The target is a pyridoxamine 5'-phosphate oxidase-related FMN-binding protein from Archaeoglobaceae.

Target sequence: MPKLSEILKFFENNCKKDFLVWIASYGKELHLAPVCFVLSREDKLVIAYNFVKKTVENIKKNPKVAVGVAKKVEGGFDGYLVKGRAEIHEKGEFFEEIKEFVEKESGGRRSPKAAIVVYPEKVYSLKPGEGKKRLI

Starting nanobody, numbered sequentially along its chain: EVQLVESGGGLVQPGGSLRLSCAASGRTDDIFIMGWFRQAPGQEREFVALISLDEDDTDYSDSAKGRFTISRDNAKNTVYLQMNSLKPEDTGVYFCAAGYGDRIDGDYWGQGTQVTVSS

Folding the sequences together gives this model.
């Protein structure tokens, strides 16, 4: 069975073409947003907050999130669903790491407003032939 | 297969105002973010203002803050840039950009509209 750290690497993304990572949040209503600056660190996802104000407002009221990724493969899609809790970090090590990443990828023109740090609690595989198997 | 059409550029005196428009057409239902970049001769394109459509979130470059306002009309798939207190250094070609994700550089670009601030 893959380790959590290996699963979370599947979500890593520098906003080049291929796929988006989707984050669901719930405040007054269910909300789904695409994000594409994503790192994995210390068994957590670290997501840039650039333009996802409603998502961040929801997380501040209710930290429960679901984060999904799917990539096209031969015979269907490969992917994972992470359910857990998120924190908004406006400073600290995770913020500095995602900030450096975004600045590098934007040629220094942009900085994120914060990091969305996701602490996984349940992880499901979406690989063909496995169904929606829970891995953690 | 998204087309972006800018309008509203022109010649204006320092201290004047212009309002740029960018209409998106084609396959627009995937667009997450729209906004404006500009390019002076011999320079790289630089960020001016961006707005996320479903998140209604905005950001501005340091040079735009306090003078420029980005806004949107969802029914028309159009974004606007209200530019006030224009300065000669605002001169350049203003490009509309659109993107699918939470990214800074757009996946689609318009052809640009010239803004010239001169006496």
């Amino acid at each position: 069975m893959p380790k959590l750290s290996e699963i979370l690497k599947f979500f890593e993304n520098n906003c080049k073409k291929d796929f988006l990572v989707w984050i669901a949040s719930y405040g007054k209503e269910l909300h789904l947003a695409p994000v594409c600056f994503v790192l994995s660190r210390e068994d957590k996802l670290v997501i840039a907050y650039n333009f996802v104000k409603k998502t961040v407002e929801n997380i501040k009221k209710n930290p429960k999130v679901a984060v999904g990724v799917a990539k096209k493969v031969e015979g269907g899609f490969d992917g994972y669903l992470v359910k857990g809790r998120a924190e908004i970090h406006e400073k600290g090590e995770f913020f500095e790491e995602i900030k450096e990443f975004v600045e590098k990828e934007s040629g220094g023109r942009r900085s994120p407003k914060a990091a969305i740090v996701v602490y996984p609690e349940k992880v499901y595989s979406l690989k063909p032939g496995e169904g929606k198997k829970r891995l953690i | 297969e998204v087309q972006l059409v800018e309008s509203g550029g022109g010649l204006v005196q320092p201290g004047g105002s212009l309002r740029l428009s960018c209409a998106a057409s084609g396959r627009t239902d995937d667009i997450f973010i729209m906004g404006w970049f500009r390019q002076a001769p011999g320079q790289e394109r630089e960020f001016v203002a961006l707005i996320s459509l479903d998140e209604d979130d905005t950001d501005y470059s340091d040079s735009a803050k306090g003078r420029f306002t980005i806004s949107r009309d969802n029914a028309k798939n159009t974004v606007y840039l209200q530019m006030n207190s224009l300065k000669p250094e605002d001169t350049g070609v203003y490009f509309c950009a659109a993107g699918y994700g939470d990214r800074i550089d757009g996946d689609y670009w318009g052809q640009g509209t010239q803004v010239t601030v001169s006496s």

All structures and binding outcomes described here are computed predictions, not measurements.

The first variant makes two substitutions in the binder's CDR2, L50F and E55A. Leu50 rests against target Phe51, while Glu55 hydrogen-bonds to target His31, Thr55 and the backbone from Lys53 to Thr55. The pair is computed to be favorable, and this variant becomes the parent. Phe50 still meets Phe51, and Ala55 only grazes target Lys54. Binder Asp54 now bonds to His31, and binder Phe32 reaches target Val52, which may offset the lost glutamate bonds.

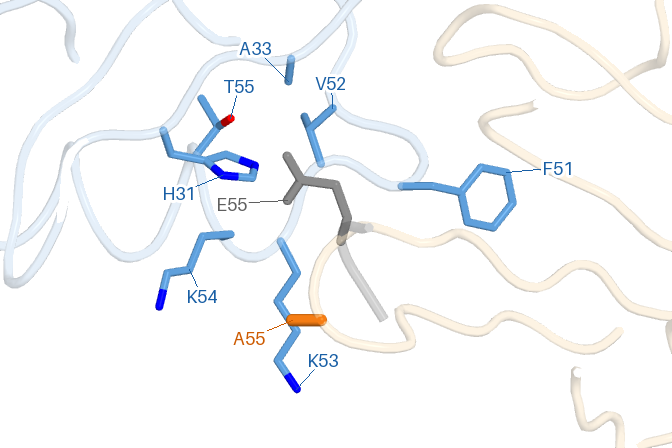
E55A beside target His31 and Phe51 through Thr55, with the old side chain gray, the new one orange and target residues blue. In every panel, a dashed line is a polar contact in that particular model; the text follows the consensus of the predictions, so the two can differ.

Next come D54S and, in CDR3, Y100F. Asp54 bonds to target His31 and the Lys53 backbone, whereas Tyr100 just brushes target Leu20 and Pro34. This is a far poorer predicted binder, so the parent stays. Ser54 has no lasting contact, Phe100 skims target Cys36, and the nanobody shifts. Serine may be too short to replace the aspartate, though either substitution could be responsible.

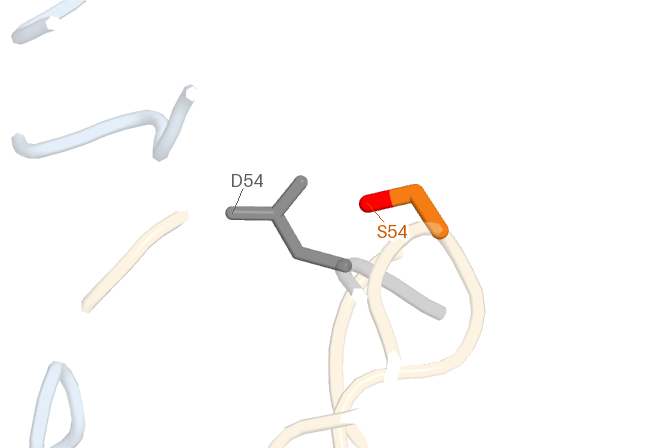
D54S, with the parent laid onto the new pose and no target residue near enough to draw.

A55D and I104P change the alanine grazing target Lys54 and a CDR3 isoleucine lying against target Arg110. The result is a better predicted binder, and both are carried forward. Asp55 bonds to the target backbone at Lys53 and Lys54, while Pro104 nestles among target Phe37, Asn50, Val102 and Arg110. Both plausibly help: a carboxylate suits backbone amides, and proline offers a compact nonpolar ring that also stiffens a loop.

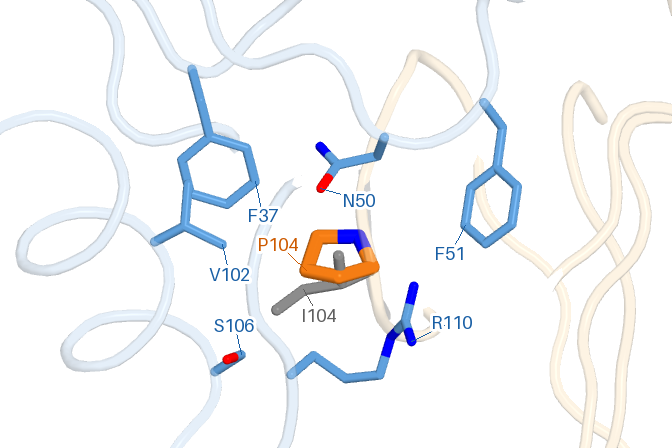
I104P among target Phe37, Asn50, Val102 and Arg110.

F50L restores leucine where Phe50 meets target Phe51, and G106A replaces a CDR3 glycine that has no stable target contact. Together they are computed to be favorable, giving a new parent. Leu50 keeps the Phe51 contact and binder Phe32 joins it, while Ala106 stays off the target. The contacts explain little here, although alanine might steady the loop. Since both directions of the swap at position 50 accompany gains, neither residue is clearly preferred.

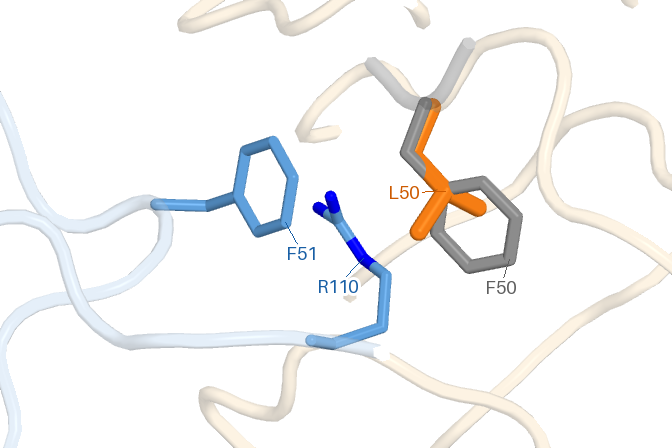
F50L near target Phe51 and Arg110.

The next variant combines L53W with Y100T. Binder Leu53, in CDR2, makes no persistent contact, but in this parent Tyr100 lies against target Leu20 and bonds to the target backbone at Cys15 and Lys17. It is a poorer predicted binder and is set aside. Trp53 finds no partner, Thr100 only brushes target Cys36, and binder Asp55 loses its backbone bonds. Threonine probably cannot reach the groups that tyrosine engages.

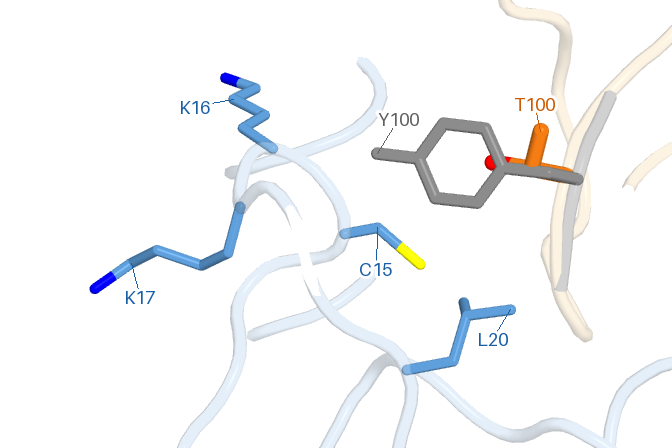
Y100T with target Cys15, Lys16, Lys17 and Leu20.

F32E and D102F alter CDR1 and CDR3. Phe32 covers target Pro34, Phe51 and Val52, and Asp102 hydrogen-bonds to the target backbone at Pro34, Asn50 and Phe51. These substitutions are computed to be strongly unfavorable and are dropped. The binder moves, Glu32 loses touch with the target, and Phe102 lies against target Leu20 and Pro34. The chemistry seems mismatched twice, with a charge facing a nonpolar patch and a phenyl ring replacing a hydrogen-bond acceptor.

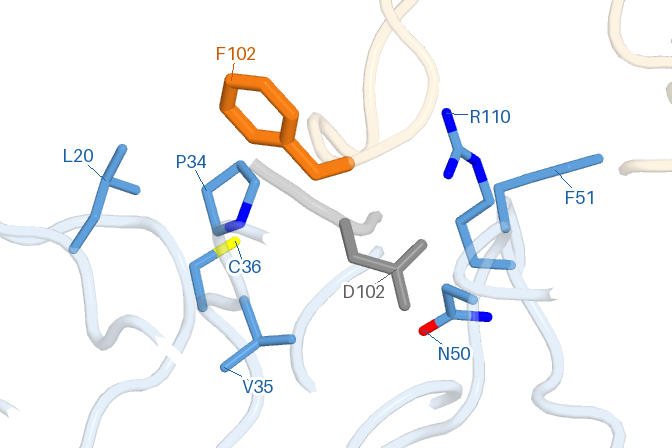
D102F near target Leu20, Pro34, Asn50 and Phe51.

In CDR2, S52Y is paired with D57T. Ser52 lightly touches target Phe51, while Asp57 bonds to the target's Lys53 backbone and forms a salt bridge with its Lys113. A much poorer predicted binder results, and the parent is kept. The variant cannot be placed reliably, so its contacts are unknown. Tyrosine could crowd Phe51, and neutral threonine cannot form the salt bridge.

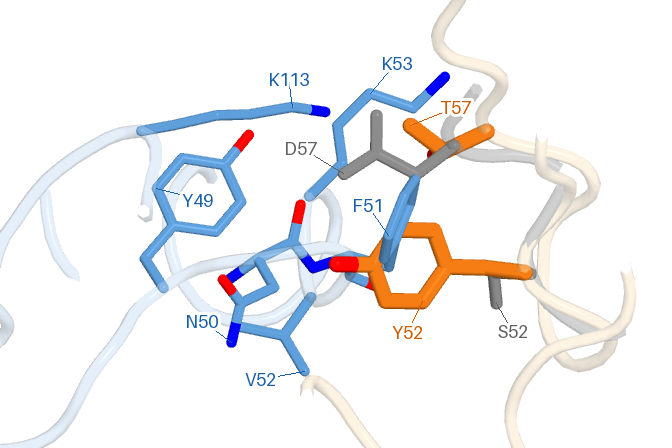
S52Y and D57T, laid onto the parent's pose near target Phe51, Lys53 and Lys113.

D102E and P104L enlarge two CDR3 side chains. Asp102 holds the target backbone at Asn50 and Phe51, and Pro104 sits by target Phe37 and Val102. The combination is computed to be highly unfavorable and is not retained. In a shifted pose, Glu102 bonds to target Cys36 and Asn50, Leu104 meets target Ser106 and Arg110, and binder Phe32 leaves its patch. Charge is unchanged, which suggests that length or loop shape matters here.

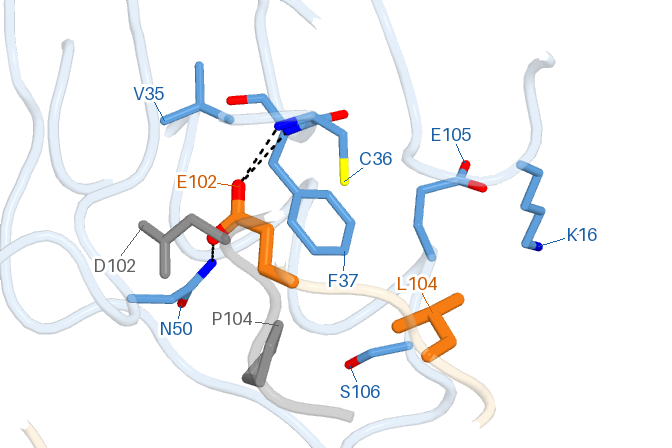
D102E and P104L with target Cys36, Phe37, Asn50 and Ser106.

D57N neutralizes the aspartate paired with target Lys113, and G101A adds a methyl where CDR3 skims target Leu20, Pro34 and Cys36. This variant is a far poorer predicted binder, leaving the parent in place. Ala101 now presses against target Pro34, Val35 and Cys36, but Asn57 merely grazes target Lys53, and binder Thr58 loses its bond to Lys113. Taken with D57T, this suggests that position 57 needs its charge, though neither substitution is tested alone.

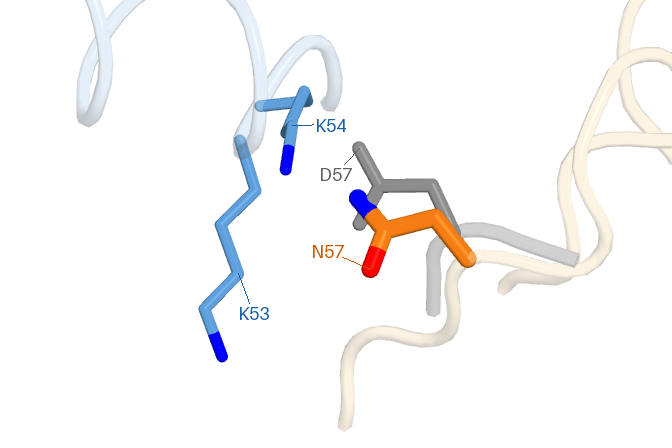
D57N near target Lys53 and Lys54, with the parent laid onto the new pose.

Y100N and P104K replace the tyrosine on target Leu20 and the proline beside target Phe37 and Arg110. They are computed to be very unfavorable and are discarded. The nanobody repositions, with Asn100 bonding through its backbone to Arg110, Lys104 reaching target Gly107 and Arg109, and binder Phe32 losing its packing. A long, positive lysine probably fits badly in a partly nonpolar site bordered by arginine.

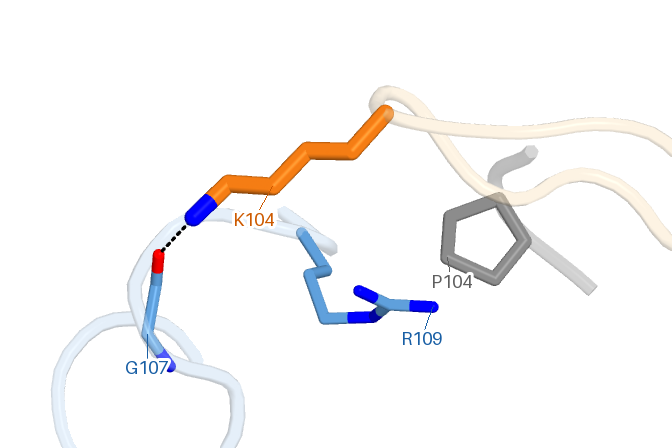
P104K near target Gly107 and Arg109, with the parent laid onto the new pose.

D55E brings back the starting glutamate, together with G101W. Asp55 bonds to the target backbone at Lys53 and Lys54, and Gly101 scarcely touches the surface around target Cys36. The variant is a much poorer predicted binder than the parent, which stands. Yet Glu55 recovers its original hydrogen bonds, and Trp101 contacts target Cys15, Phe19, Leu20 and Cys36. Binder Tyr100 does lose Leu20, perhaps crowded by the tryptophan, and binder Asp54 loses its bond to target His31. New contacts alone do not ensure a better prediction.

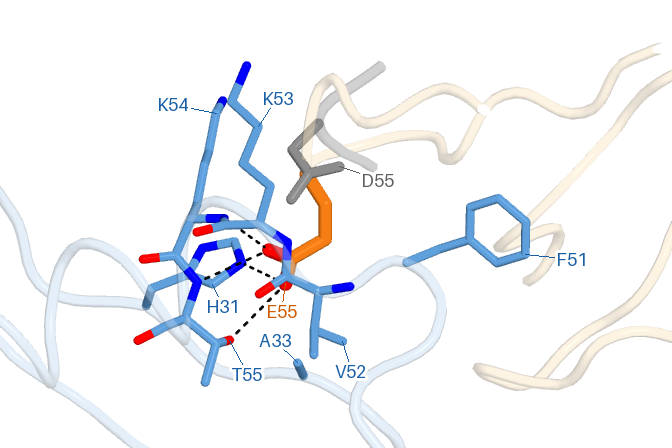
D55E beside target His31 and Phe51 through Thr55.

L50D and D55N change the leucine on target Phe51 and the aspartate at the target's Lys53 and Lys54 backbone. This pair is computed to be strongly unfavorable and is left behind. No dependable binding pose emerges. Placing a carboxylate against the nonpolar Phe51 ring is a plausible cost, and losing the charge at position 55 may add to it.

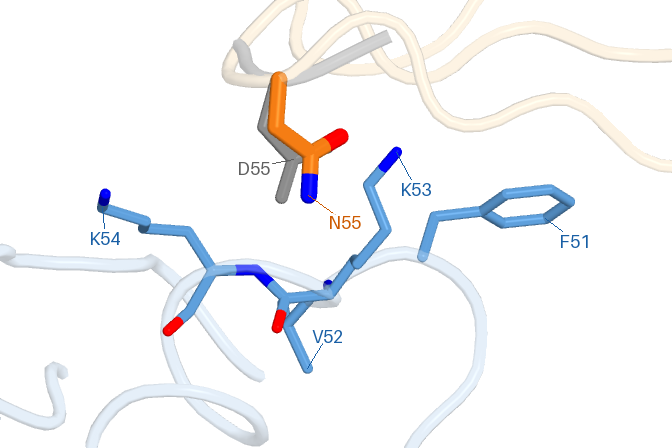
D55N, laid onto the parent's pose beside target Phe51 through Lys54.

F32V and Y100L exchange two aromatic residues for aliphatic ones. Phe32 spans target Pro34, Phe51 and Val52, while Tyr100 engages target Cys15, Lys17 and Leu20. The outcome is a far poorer predicted binder, and neither is kept. Its position on the target is uncertain. Hydrophobicity alone appears insufficient at one or both sites, since valine is smaller and leucine has no hydroxyl.

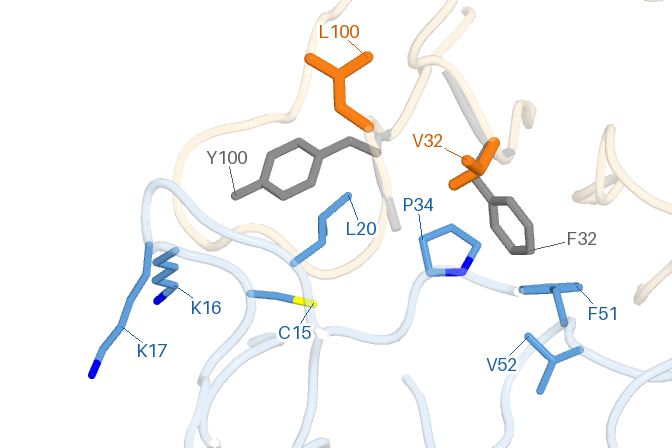
F32V and Y100L, laid onto the parent's pose near target Cys15, Leu20, Pro34 and Phe51.

Another variant carries D55S and Y100V. Both old residues hydrogen-bond to the target backbone, Asp55 at Lys53 and Lys54 and Tyr100 at Cys15 and Lys17. It is computed to be unfavorable, so the parent is unchanged. Ser55 still touches target Lys54 and Val100 still touches target Leu20, but neither makes those hydrogen bonds, which likely accounts for the decline.

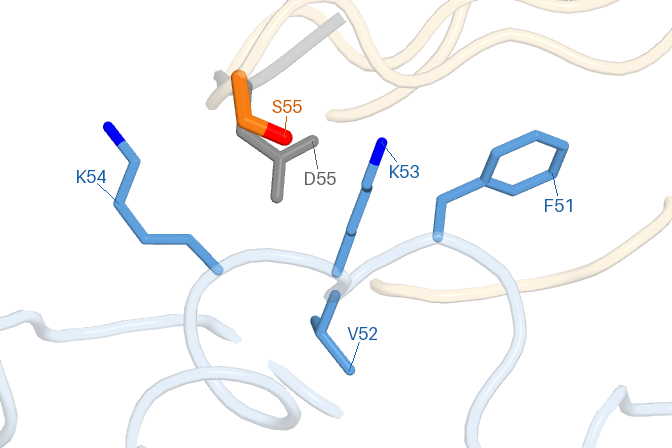
D55S with target Phe51, Val52, Lys53 and Lys54.

T58S in CDR2 comes with R103G in CDR3. Thr58 bonds through its backbone to target Lys113, and Arg103 lies along target Cys15 and Phe37, bonding to the Cys15 backbone. This makes a much poorer predicted binder, which is not adopted. Ser58 preserves its bond, whereas Gly103 makes only glancing contacts and neighboring Tyr100 and Pro104 each lose some packing. R103G is therefore the likelier cause, removing a side chain and perhaps loosening the loop.

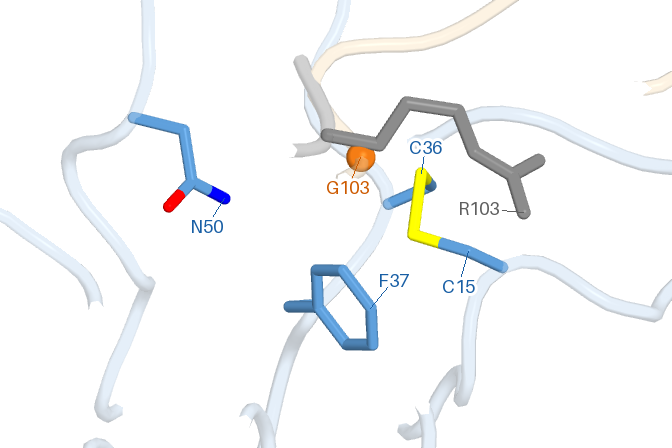
R103G among target Cys15, Cys36, Phe37 and Asn50.

The best design overall is the fourth variant, which differs from the start by E55D, I104P and G106A. It is a far better predicted binder than the starting nanobody, and its interface is modelled with confidence.

Final sequence: EVQLVESGGGLVQPGGSLRLSCAASGRTDDIFIMGWFRQAPGQEREFVALISLDDDDTDYSDSAKGRFTISRDNAKNTVYLQMNSLKPEDTGVYFCAAGYGDRPDADYWGQGTQVTVSS

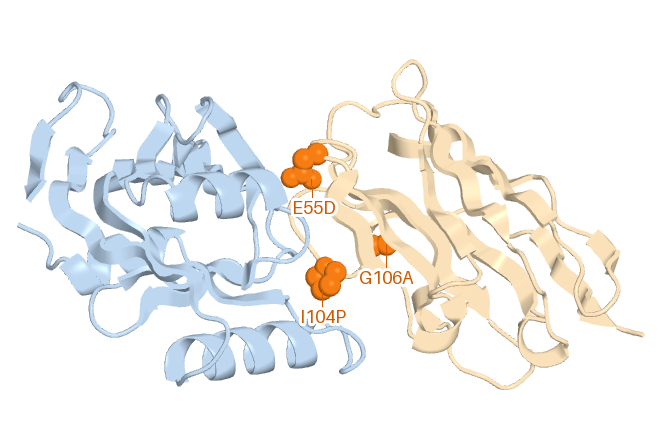
The final complex, with the target pale blue, the binder pale orange and the side chains changed by E55D, I104P and G106A as orange spheres.

Because substitutions come in pairs, the preference at each position is an inference. The predictions favor nonpolar cover for target Phe51, supplied by binder Phe32, Ile33 and leucine or phenylalanine at position 50. Around it they favor an acidic CDR2: Asp54 toward target His31, Asp55 toward the target's Lys53 and Lys54 backbone, and Asp57 toward target Lys113. Binder Asp59 and framework Glu44, never varied, pair with target Arg110 and Arg109 respectively.

In the binder's CDR3, the predictions favor tyrosine at 100 for its reach and hydroxyl, glycine at 101, a short, backbone-binding aspartate at 102, arginine at 103 and a compact proline at 104. They argue against charges at 32 or 50, neutral residues at 57, added bulk at 52, 101 or 102, long side chains at 104, and trimming Phe32, Tyr100 or Arg103.